Substitutions in a nanobody against a bacterial RNase H domain

An arginine projects from a helix of the target, a bacterial RNase H type-1 domain-containing protein, and meets a tryptophan, an asparagine and the backbone of the starting nanobody. Around it lie leucines, alanines and charged residues from neighbouring helices and loops. Every structure and binding verdict here comes from computation rather than measurement.

Target: MNELELYVDGASKGNPGPAGVGVVICRGKETVKNISSYIGKNTNNAAEYTALIYALEEALALKADKLKIYTDSELVYRQIRQEYKVKNPVIAGLYARARRLMQAFRDVSVVYIPRGENRGADKLANLAVKNALGPAGLVR

Starting nanobody: QLQLVESGGGLVQAGGSLRLSCTASGSTFAMGWFRQGPGKEREFVAVIWDGASNTYYVDSVKGRFTISRDNAKNTLYLQMNSLKSEDTAVYYCAASVGKNSPLDYWGKGTRVTVSS

Here is the predicted structure of the unmutated complex.
Amino acid sequence: MNELELYVDGASKGNPGPAGVGVVICRGKETVKNISSYIGKNTNNAAEYTALIYALEEALALKADKLKIYTDSELVYRQIRQEYKVKNPVIAGLYARARRLMQAFRDVSVVYIPRGENRGADKLANLAVKNALGPAGLVR
Amino acid sequence: QLQLVESGGGLVQAGGSLRLSCTASGSTFAMGWFRQGPGKEREFVAVIWDGASNTYYVDSVKGRFTISRDNAKNTLYLQMNSLKSEDTAVYYCAASVGKNSPLDYWGKGTRVTVSS
């Protein structure tokens, strides 16, 4: 049974603005993968969902069986749990992608955590934006 | 014991096309393609579920690769167009046998080399 913990976070400078994805994947207490990826201009919520999608894709490559997903986004948490309606068309598309990927695992749970407990993913998301903007802060 | 056999790999010039096949020895629910490039970790490429249009692609191949399946032949396909040197890898077929089941069954892979 390959069980993974996925810490996901999106960051943007502006809403929308230059955005990045951070993912920390753990097996027990061991970190097995980090993802830091610039994703171009996006809203905060789109970046949060894209982080979830990237984490799910990597979990497939790692042959994961069960997933526990940690997010500091209440929107992602509530929408994945089907407690909030998905009205925004961009978010609805990302939501549908995430839901399809989740079908490839035996069990997927999502947990809402405080931002202070998601520092690893937060750092990776912000690093992606910083690296893409360079020293002058130029938008790509 | 479900067995998956890939075929169709080979040498192709950049910009070219190649079609991979994967034959399963029995019925499957989800089937997908993964790849491992030289010195790189295995990565997800595409997956198709029980419906012909129920597909998903990683962003780097979207618009260039098409996954499809023929359930009567228990065969999965990957049509690869506009190939780039970055697509050079061993491509693996993987499958599940039930809904909400992991992709537990894997082939031995087929090699694709994209030359400049």

Residues are numbered sequentially along each chain, not by an antibody scheme. Each trial alters the parent, meaning the best binder so far.

1. Binder Asn100 shares a backbone-to-backbone hydrogen bond with target Gln103. Is binding impaired by N100L? Prediction: Yes, severely. The variant has no reliable placement on the target. Leucine has the same backbone groups, so asparagine's polar side chain may be what shapes the loop for contact.

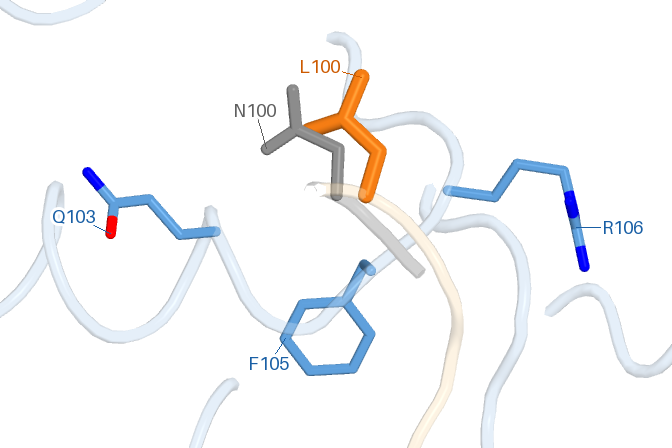
N100L overlaid on the parent's pose near target Gln103, Phe105 and Arg106, with the old side chain gray, the new one orange and target residues blue. Each close-up shows one of several predicted models, with close polar atoms joined by dashes; the discussion ignores those that don't recur across predictions.

2. Binder Trp49 rests against target Arg100. Is the binder weaker or stronger with W49L? Prediction: Much weaker. No dependable complex emerges. Leucine probably cannot replace the broad aromatic face that tryptophan offers an arginine.

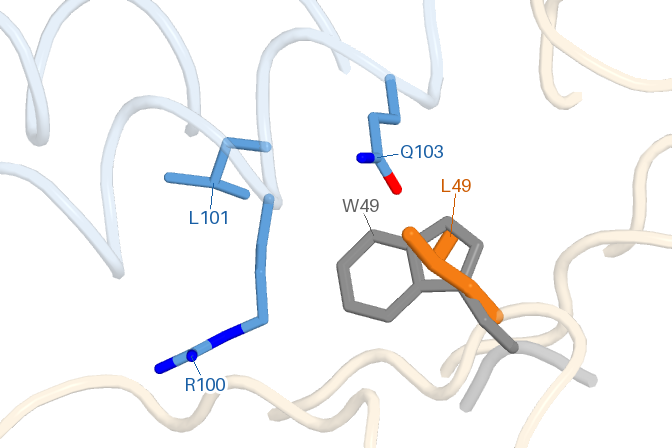
W49L beside target Arg100, Leu101 and Gln103.

3. Binder Leu103 grazes target Leu60 and Ala104. If L103M is introduced, is binding expected to drop? Prediction: Yes, it drops. Methionine still brushes Ala104 but loses Leu60, suggesting that branched leucine fits this nonpolar spot better.

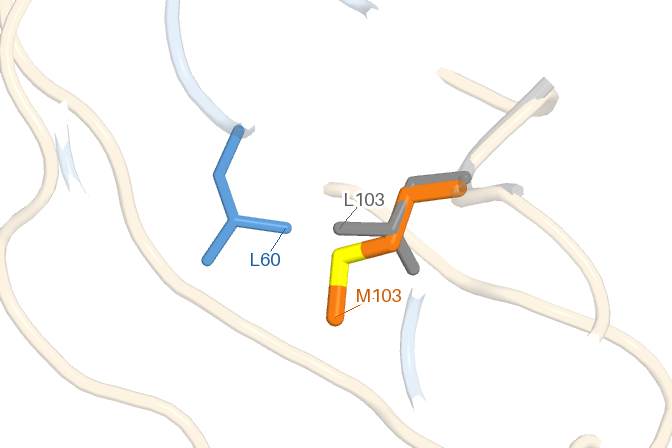
L103M beside target Leu60.

4. Binder Pro102 lies against target Asp65 and Arg106. Could P102E cost the binder some grip? Prediction: Yes, the grip loosens greatly. The binder cannot be placed with confidence. Glutamate might pair with Arg106, but it may also repel Asp65 and relax a loop that proline stiffens.

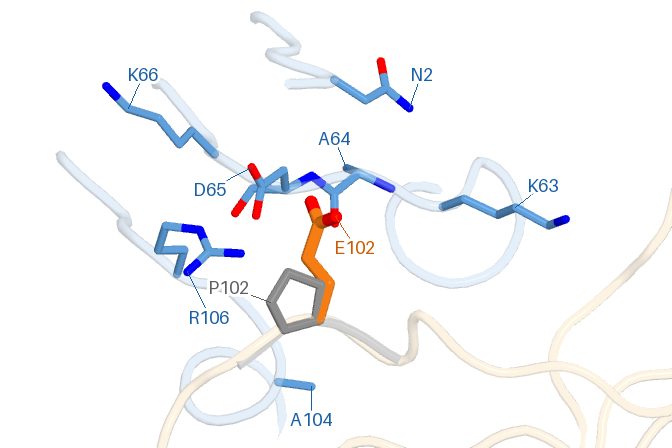
P102E overlaid on the parent's pose, with target Asn2, Lys63, Ala64, Asp65, Lys66, Ala104 and Arg106.

5. Binder Ser101 lightly touches target Gln103, Ala104 and Phe105. Is binding impaired by S101P? Prediction: Yes, badly. The bound arrangement becomes uncertain. Proline restricts the backbone and removes its amide hydrogen, which may distort the loop here.

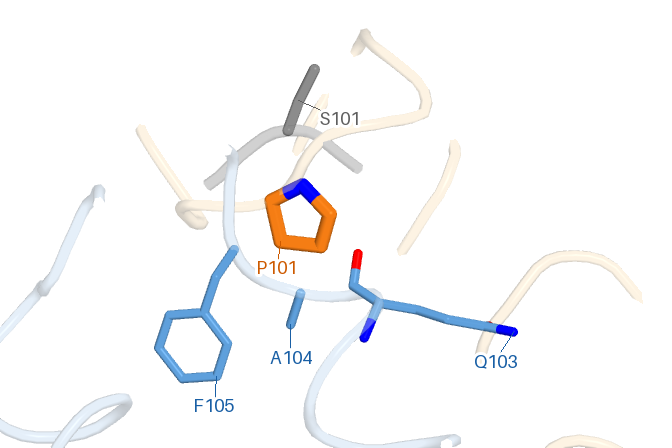
S101P overlaid on the parent's pose, with target Gln103, Ala104 and Phe105.

6. Binder Asp50 makes no consistent contact with the target. Is the binder weaker or stronger with D50R? Prediction: Stronger, and the variant becomes the parent. Arginine makes no lasting contact either, so the contacts do not explain the gain. Reversing the charge next to binder Trp49 may act indirectly.

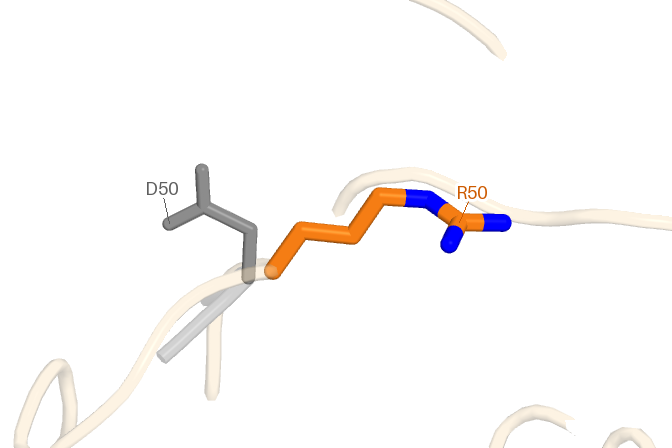
D50R, with no target residue near enough to draw.

7. Binder Gly51 also lacks a regular partner on the target. Assume G51N is introduced: is binding expected to drop? Prediction: No, it rises, and G51N joins D50R in the parent. Asparagine finds no steady partner. It may limit the loop's flexibility compared with glycine, though the contacts offer no explanation.

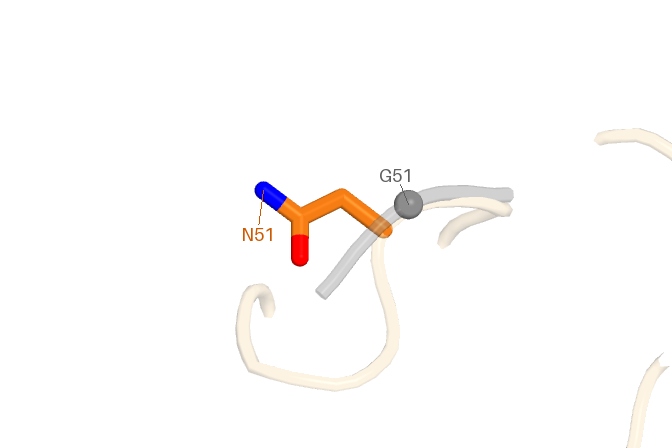
G51N, with no target residue close enough to show.

8. In this parent, binder Asn100 only skims target Gln103, Phe105 and Arg106. Could N100I cost the binder some grip? Prediction: Yes, a great deal. No convincing pose is found. Isoleucine fares like leucine, suggesting that this position needs asparagine's polarity or backbone preferences even when its contacts are light.

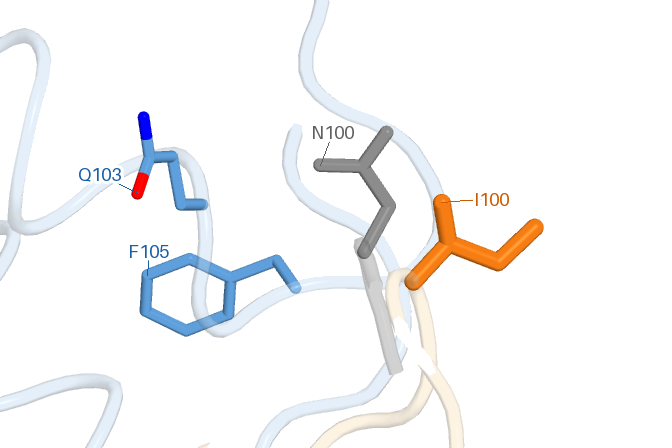
N100I overlaid on the parent's pose, with target Gln103 and Phe105.

9. Binder Tyr56 hydrogen-bonds to target Glu57 and Arg97 and presses against both, as well as target Leu101. Is binding impaired by Y56F? Prediction: Yes, severely. The complex is no longer reliably modelled. Phenylalanine keeps the ring and lacks only the hydroxyl, so that group's hydrogen bonding probably helps anchor the binder.

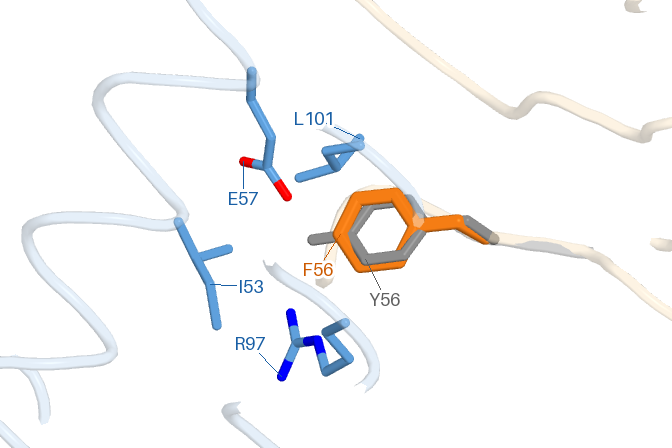
Y56F overlaid on the parent's pose, with target Ile53, Glu57, Arg97 and Leu101.

10. The parent's Tyr56 bridges the target helices carrying Glu57 and Arg97. Is the binder weaker or stronger with Y56K? Prediction: Far weaker. No trustworthy placement results. Lysine could attract Glu57, but it would bring positive charge near Arg97 and give up the ring's packing against target Leu101.

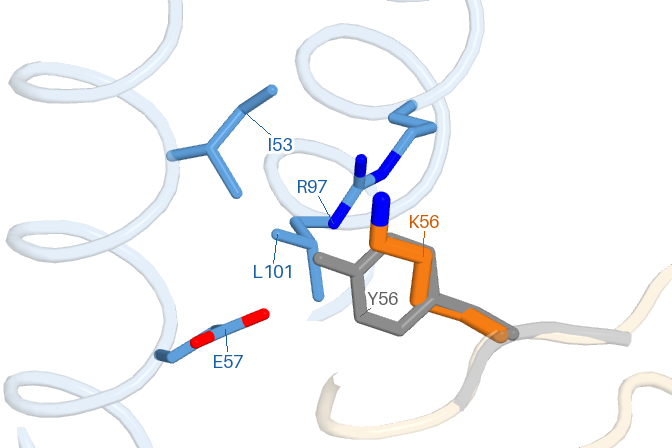
Y56K overlaid on the parent's pose, with target Ile53, Glu57, Arg97 and Leu101.

11. Binder Pro102 still sits against target Asp65 and Arg106. If P102M is introduced, is binding expected to drop? Prediction: Yes, steeply. The binder's position becomes doubtful. With neutral methionine failing as charged glutamate does, the likelier common cause is the loss of proline's compact, rigid ring.

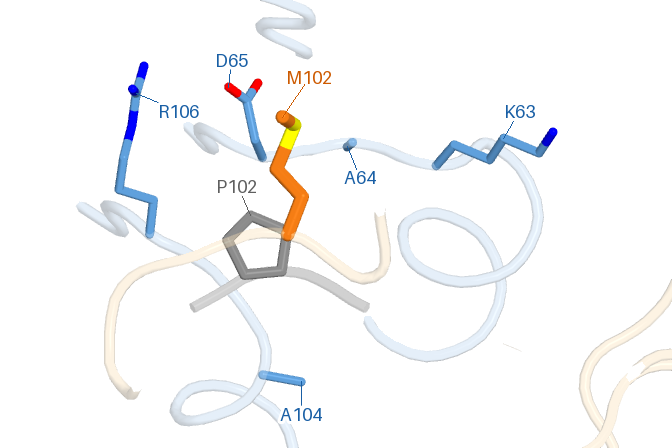
P102M beside target Lys63, Ala64, Asp65, Ala104 and Arg106.

12. Binder Val97 has no persistent contact with the target. Could V97K cost the binder some grip? Prediction: Yes, the grip loosens sharply. Lysine does not engage the target either. Elsewhere, binder Asn100 regains its backbone bond with target Gln103, while binder Phe44 leaves target Leu101 and binder Thr55 loses its backbone bond to target Arg100. A long, charged side chain may disturb the loop's own packing, but these shifts do not establish a cause.

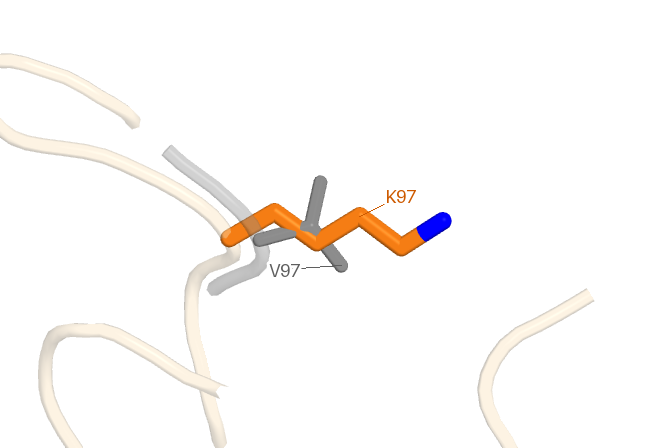
V97K, with no target residue near enough to draw.

13. Binder Ala30 has no regular target contact, and binder Ser101 just brushes target Gln103, Ala104 and Phe105. Is binding impaired by A30I+S101Q? Prediction: Not at all; it is enhanced, and both substitutions enter the parent. Ile30 nestles against target Gln103 and Ala104, and Gln101 hydrogen-bonds to target Arg106. The larger side chains plausibly bridge gaps, though neither can be credited alone. Binder Phe29 and Trp49 also gain packing on target Gln103 and Leu101, respectively, and binder Asp59 hydrogen-bonds to target Tyr54. Binder Tyr56 loses its bond to target Arg97. The Phe44 and Thr55 contacts lost in trial 12 disappear here too, so their loss alone is unlikely to explain that result.

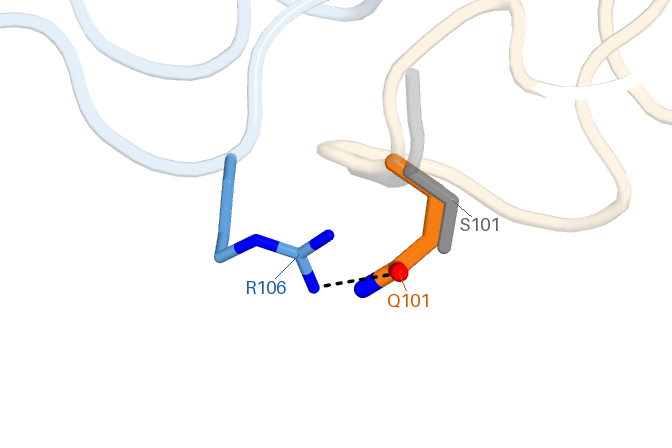
S101Q beside target Arg106.

14. Binder Asn54 leans on target Arg100, and binder Asn100 again shares a backbone hydrogen bond with target Gln103. Is the binder weaker or stronger with N54R+N100T? Prediction: Much weaker. No credible complex is obtained. The new arginine may repel target Arg100, and threonine removes an asparagine that has already proved hard to replace. Either or both could be responsible.

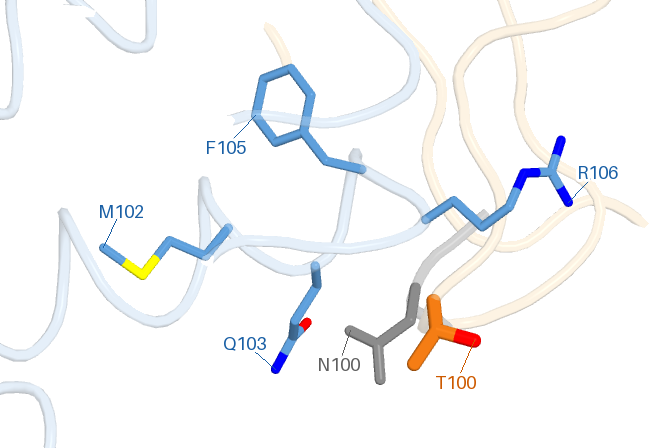
N100T overlaid on the parent's pose, with target Met102, Gln103, Phe105 and Arg106.

15. Binder Asn51 still has no steady partner on the target. Assume N51D is introduced: is binding expected to drop? Prediction: Yes, it drops. Aspartate has no steady partner either, so direct contacts give no reason. Its shape resembles asparagine's, which, together with D50R, suggests that negative charge is unwelcome in this loop.

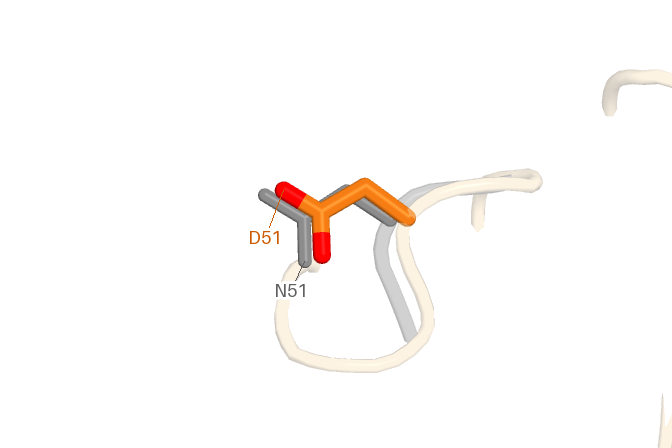
N51D, with no target residue close enough to show.

The best design overall comes from trial 13 and carries A30I+D50R+G51N+S101Q. It is predicted to bind far better than the starting nanobody, with a confidently modelled interface.

Final nanobody: QLQLVESGGGLVQAGGSLRLSCTASGSTFIMGWFRQGPGKEREFVAVIWRNASNTYYVDSVKGRFTISRDNAKNTLYLQMNSLKSEDTAVYYCAASVGKNQPLDYWGKGTRVTVSS

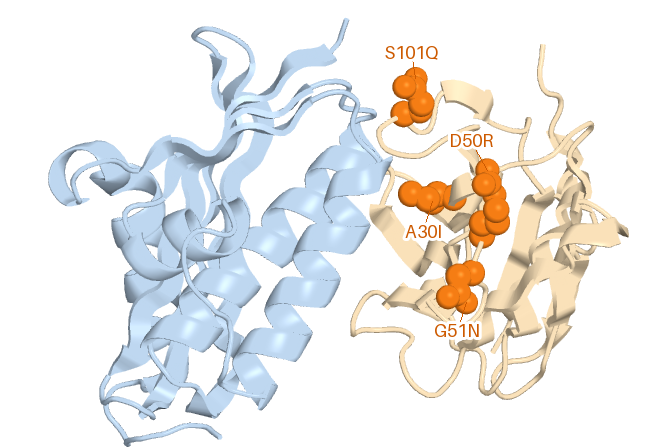
The final complex, with the target pale blue, the binder pale orange and the side chains changed from the start shown as orange spheres.

Against this target, the predictions favor aromatic side chains across the helices. Binder position 56 needs tyrosine's ring and hydroxyl, packing among target Ile53, Arg97 and Leu101 while bonding to Glu57. Position 49 suits tryptophan, which covers target Arg100 and Leu101 and hydrogen-bonds to target Gln103 and the Arg100 backbone. Binder Phe34 and Phe44 cover the patch around target Leu60, although neither is tested.

Where the target's helices give way to loops, the predictions favor keeping binder Asn100, rigid Pro102 and branched Leu103, with Val97 behind them. They also favor, as a pair, nonpolar Ile30 against target Gln103 and Ala104 and polar Gln101 reaching target Arg106. Away from direct contact, they prefer arginine at binder position 50 and neutral asparagine at 51.

The binder changes they argue against are aspartate at 50 or 51, aliphatic side chains at 100, proline at 101, lysine at 97, methionine at 103, and the loss of Trp49, Tyr56 or Pro102.